Target, ribosomal protein S18 acetylase RimI from Burkholderiaceae: MSEGVVDRQALFALYKLSLHEHIEQTFGWDESFQQERFNTSYRDPEFISITFGSVTVGYVALKDEIEEVHLSLLLLQPDYRGRGIGRQVMQTLMARASESGRPLTLSCFLCNQGAMRFYQKLGFSIVSKDEHFVTYRLAAL

Starting nanobody, numbered sequentially: QLQLVESGGGLVQAGGSMRLSCAASRNIFFYIMGWHRQAPGKQRELVAKILVGVTTYADSVKGRFTISRDNTKNTVYLQMNSLKVEDTAVYYCAARDYFGPHDYWGQGTQVTVSS

Predicted structure:
């Protein structure tokens, strides 16, 4: 398992596979712009690999802020979606945030109804919303 | 850490024009940049947004206001023409990186439109 050393091209390919539709619907997709934004917005040490058996099936990008644990990305390979892996990952992140006394926060596109349902079922509350994004928060217990 | 500083506000007569500037402490090219305003006793409302060249305007300012950006100066502008008394407000610059964690806000600049 590579500790913060990731194949940036493979990682961007998974990012694109996961978000291209939503970004296209919201802003339009420009490949070079999106590659540059990805490289600037998400640094290698922020990534944690998701494994299923011996296989890397996805990644999270996590920002460890003073007042919150922020989940910037949750990316799963399509063949591994719908198997409860995302829920297990989220339960792990929720426990880590709670143990540190900080809320867990994230945002997703409004056009991503599946993600919104997923986070709602996990007990996240909406803390803000605009024409493109909804922001969720789960308080520490 | 992105800091935003608005400037260019002040007193202007109705029908006049004014240009607001928002200087950013870092590269803003990848951010959704915007202007919001808050009149006394009202909620803060969107005025305009820009990402890469796609712009969105509130209906109340469409055709009168123009948002633009100069990425080489890390600055966003709001050109306000045909100003009305109801445009009187504190104007705030805002920035958002898609999924967060933060929305960044300036401290605001007062625009006062006199009749």

None of these nanobodies was made or assayed; all structures and binding effects are predictions.

## Variant 1: K49W

K49W in CDR2 was computed to be favorable. The lysine had formed salt bridges with target D130 and E131, whereas the tryptophan lay against H132 in the same loop. Binder R96 picked up a salt bridge to D130, which, together with the new aromatic contact, may have compensated for the lost charge. This variant became the parent.

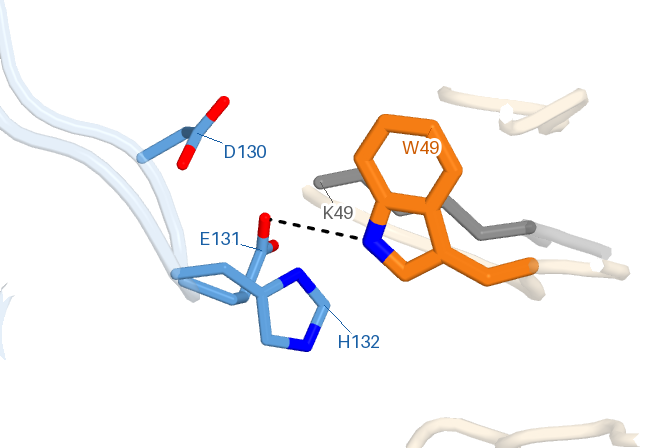
K49W beside target D130, E131 and H132, with the old side chain gray, the new one orange and target residues blue. Here and below, any dashes link polar atoms that lie close in one sampled model; the text goes by what most predictions agree on, which may be fewer bonds.

## Variant 2: F99I/H102Y

The CDR3 pair F99I/H102Y scored far below the parent and was dropped. Binder F99 had nestled among target L19, L73, S107, C108, F109 and F133, while binder H102 only grazed target E65. The variant could not be placed reliably on the target. Loss of the enclosed ring seemed the likelier cause, although the changes were not separated.

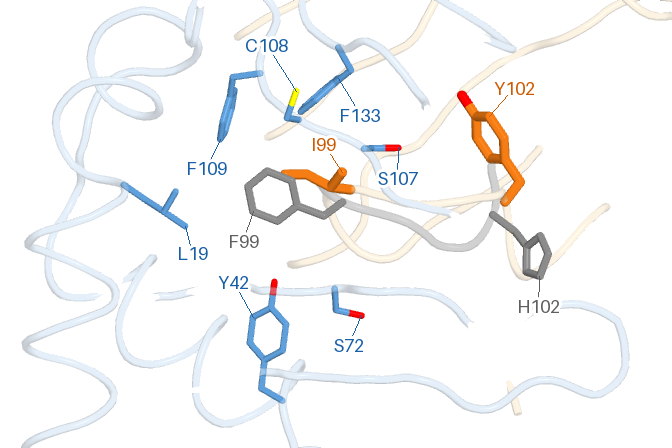
F99I/H102Y, shown with target L19, S107, F109 and F133.

## Variant 3: I32L

With I32L in CDR1, the nanobody was predicted to bind more weakly. Isoleucine had touched both F27 and F133 of the target, but leucine reached only F27. Because the two side chains are isomers, shape probably mattered more than hydrophobicity alone. I32 was retained.

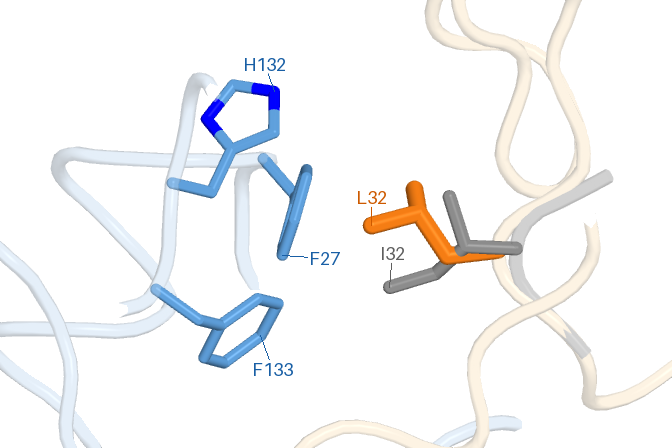
I32L near target F27, H132 and F133.

## Variant 4: F29Y/Y98F

F29Y/Y98F scored above the parent, and both changes were carried forward. In CDR1, Y29 rested on target F33 as the phenylalanine had. In CDR3, F98 stayed against target F27, R37 and F133 but gave up contact with I23 and a hydrogen bond to Q34. Binder D97 also lost its salt bridge to target R37. The gain despite these losses suggested that neither polar interaction was essential.

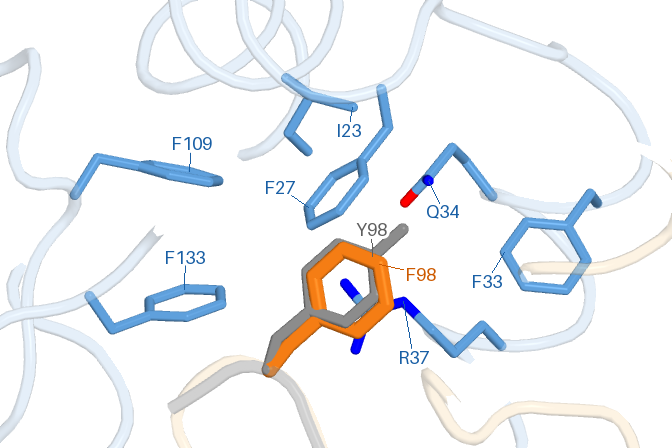
Y98F among target I23, F27, Q34, R37 and F133.

## Variant 5: I32R

I32R was computed to be strongly unfavorable and was discarded. The arginine kept the contact with target F27 and added a salt bridge to D130 and a hydrogen bond to H132, but, like leucine, it lost F133. The new polar bonds apparently could not repay the cost of putting a charge where isoleucine had fitted between aromatic rings.

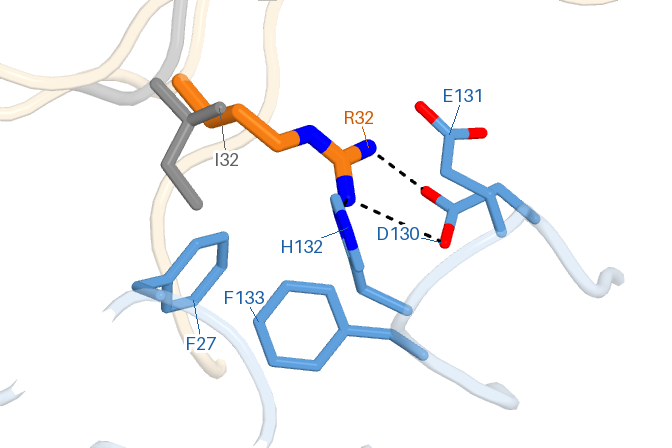
I32R with target F27, D130, H132 and F133.

## Variant 6: V52A/V54M

The CDR2 variant V52A/V54M was predicted to bind more tightly and became the parent. Alanine preserved the contact with target F33 using less bulk. Binder V54 had scarcely reached target F27, whereas the longer methionine lay against G28. Binder F98 also gained target I23 and lost F133. Either change could have let the loops settle better.

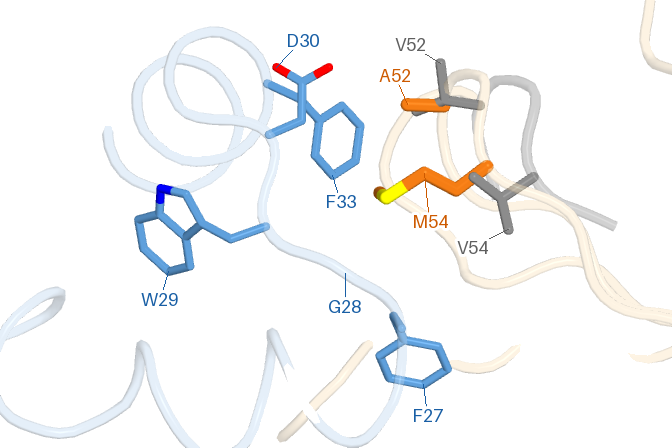
V52A/V54M alongside target F27, G28 and F33.

## Variant 7: W49K/F98Y

The double reversion W49K/F98Y was predicted to bind far worse and was not kept. Binder W49 had leaned on target F27 and H132; lysine lost F27 but formed a salt bridge to E131 and a hydrogen bond to H132. Binder Y98 regained its hydrogen bond to target Q34. Polar groups must shed water to form such bonds, a cost that may have outweighed their benefit here.

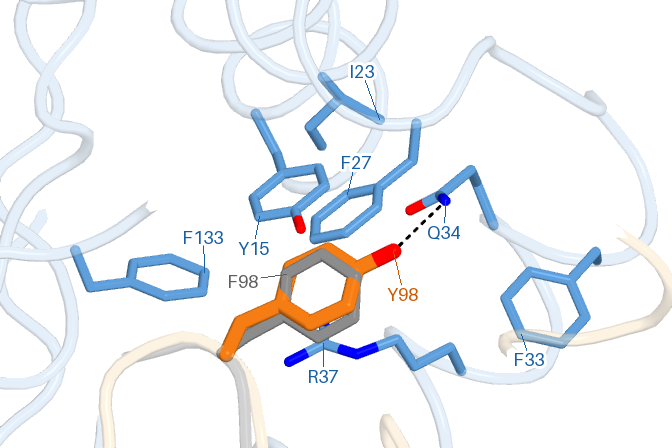
F98Y, one change of the pair, with target I23, F27, Q34 and R37.

## Variant 8: M54S

M54S scored about level with the parent, which kept its methionine. Serine lost the contact with target G28 and only brushed F27, so the packing on G28 seemed to contribute little. The gain in variant 6 may instead have come from binder A52 or from removing V54.

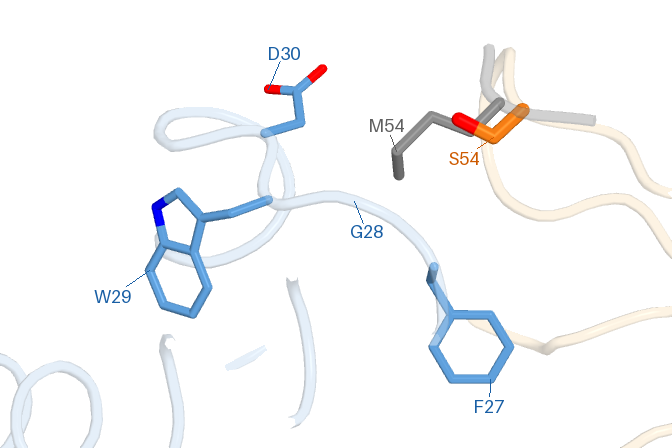
M54S beside target F27, G28, W29 and D30.

## Variant 9: W49K/M54E

W49K/M54E was inferior by the score, and the parent stood. Lysine again traded packing on target F27 for polar bonds to E131 and H132, while glutamate left target G28 and barely met F27. Since binder position 54 had tolerated serine, loss of the tryptophan was the more plausible cause, though a penalty from the glutamate's charge could not be excluded.

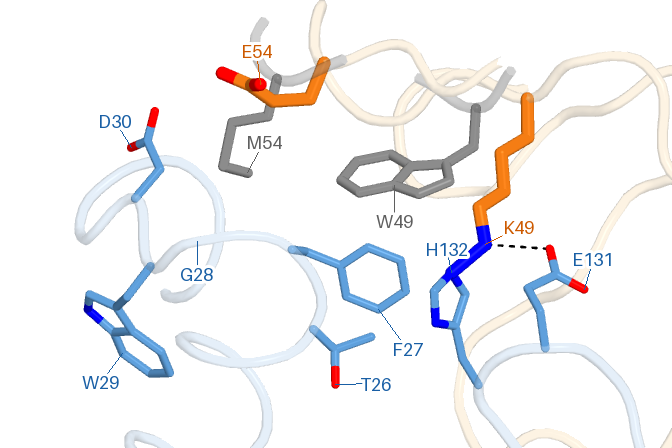
W49K/M54E with target F27, G28, E131 and H132.

## Variant 10: F98Y

On its own, F98Y was predicted to bind more weakly, so F98 stayed. Tyrosine added a hydrogen bond to target Q34 and contacts with F109 and F133, and binder D97 recovered its salt bridge to target R37. Only the contact between binder F99 and target S72 was lost. The contacts thus did not readily explain the result, but partly burying the hydroxyl may have been costly. The comparison supported a contribution from Y98F in variant 4.

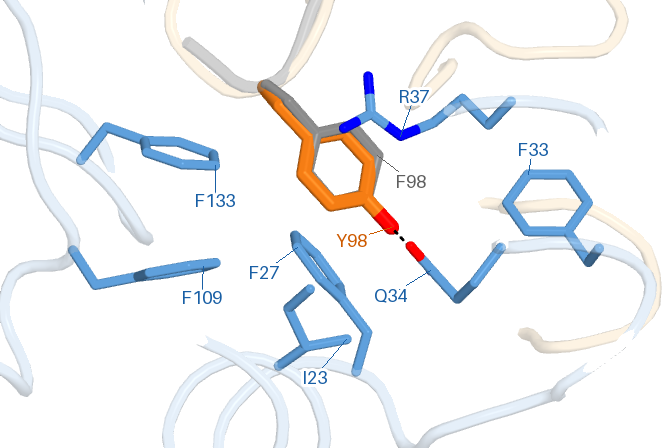
F98Y near target Q34, R37, F109 and F133.

## Variant 11: F99N

F99N in CDR3 scored far below the parent and was rejected. Asparagine preserved the backbone hydrogen bond to target H70 and added a hydrogen bond to Y42, but lost the ring's contacts with L19, S72, L73, C108, F109 and F133. A small amide probably left this largely hydrophobic pocket underfilled.

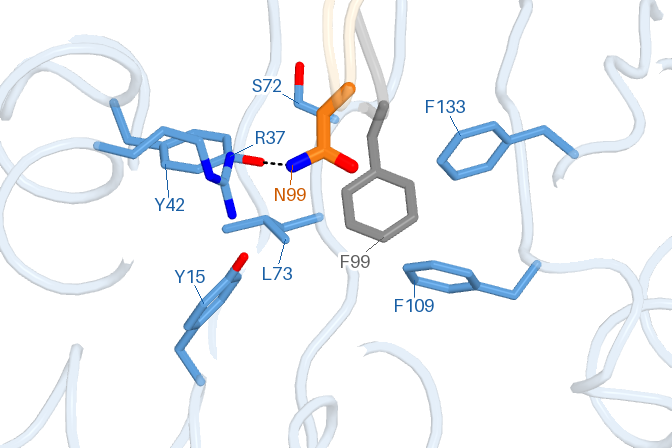
F99N among target Y42, S72, L73, F109 and F133.

## Variant 12: F98W

F98W was superior by the score and was carried forward. Tryptophan met the same target residues as phenylalanine, namely I23, F27 and R37. Nearby, binder G100 gained a backbone hydrogen bond to target S107, while binder F99 lost target S72. The larger ring may have covered the patch more fully and adjusted CDR3, without introducing tyrosine's hydroxyl.

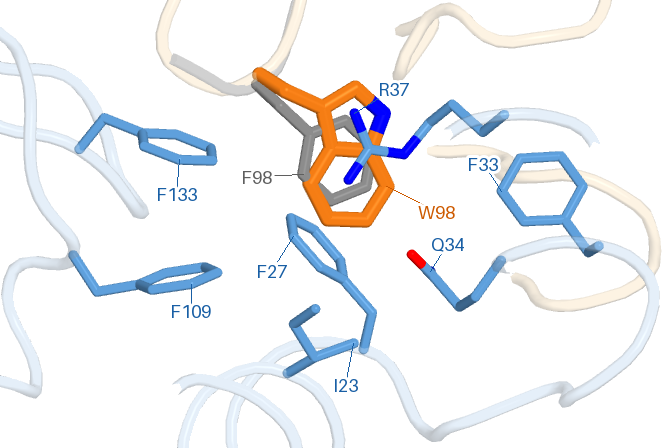
F98W with target I23, F27 and R37.

## Variant 13: F30H

The CDR1 change F30H was computed to be unfavorable, and F30 remained. Both rings contacted F33, E36, R37 and T40 along a target helix, so no lost partner accounted for the difference. The smaller, more polar histidine may have been a poorer match for the nonpolar parts of those side chains.

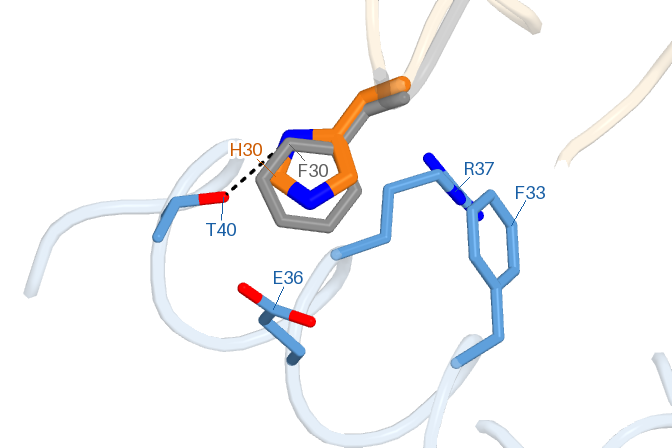
F30H against target F33, E36, R37 and T40.

## Variant 14: Y29V/R96H

Y29V/R96H was predicted to bind much more weakly and was set aside. In CDR1, valine nearly lost the contact that tyrosine had made with target F33. In CDR3, histidine remained against target F133 but hydrogen-bonded to D130 in place of S107, and the bond from binder G100 to S107 also disappeared. Either site, or both, could have caused the decline.

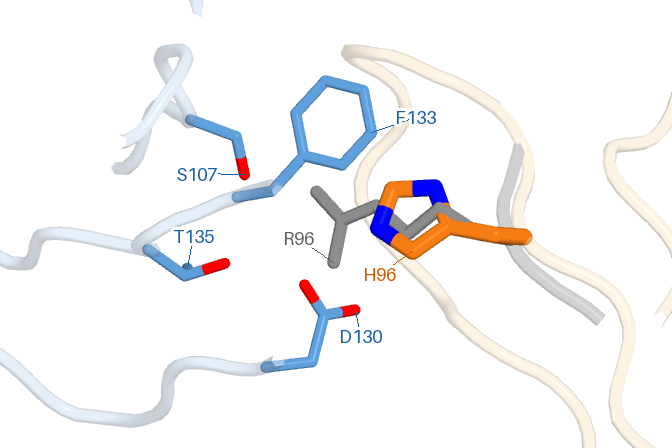
R96H beside target S107, D130, F133 and T135.

## Variant 15: Y29L/L51F

Y29L/L51F was far inferior by the score and was not adopted. Leucine at binder position 29, like valine, hardly reached target F33. In CDR2, F51 kept the contacts of L51 with target F27 and F33, but its bulk may have shifted the interface, as binder G100 lost its bond to target S107. The two effects were not separated.

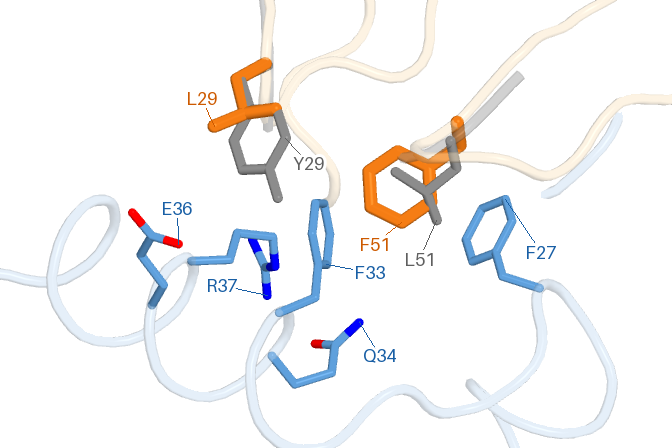
Y29L/L51F with target F27, F33 and R37.

## Final design

The best design was variant 12, which carried F29Y/K49W/V52A/V54M/Y98W. Its interface was modelled with confidence, and it was predicted to bind far better than the starting nanobody.

Final sequence: QLQLVESGGGLVQAGGSMRLSCAASRNIYFYIMGWHRQAPGKQRELVAWILAGMTTYADSVKGRFTISRDNTKNTVYLQMNSLKVEDTAVYYCAARDWFGPHDYWGQGTQVTVSS

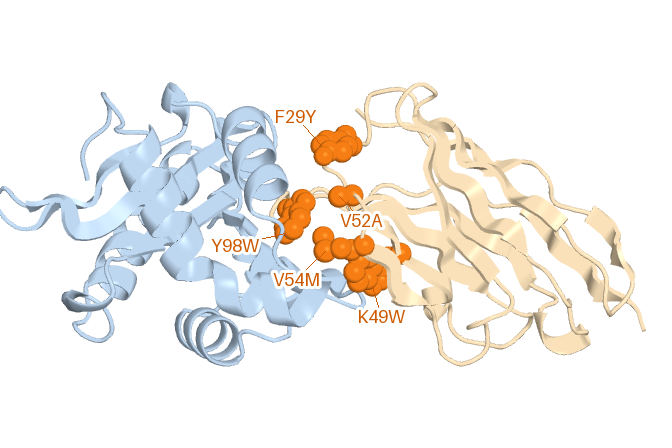
The final complex, with the target pale blue, the binder pale orange and side chains that differ from the start as orange spheres.

## What the predictions favored

The predictions favored a largely aromatic interface centered on CDR3. Binder F99 filled the pocket formed by target L19, L73, F109 and F133, and binder position 98 covered target I23, F27 and R37, with tryptophan preferred to phenylalanine and phenylalanine to tyrosine. Hydrogen bonds from binder R96 and G100 to target S107, and a backbone bond between binder F99 and target H70, accompanied this packing.

Around that core, the preferred binder residues were isoleucine at 32, between target F27 and F133; tryptophan at 49, against target F27 and H132; and phenylalanine at 30, on the helix bearing target F33. An aromatic ring at binder position 29, leucine at 51, alanine at 52 and arginine at 96 were supported only by paired changes. Position 54 accepted methionine or serine about equally.

The predictions argued against smaller, polar replacements for binder F30 and F99, against leucine or arginine at 32, and against lysine at 49 or tyrosine at 98. An added salt bridge or hydrogen bond did not make up for lost nonpolar packing.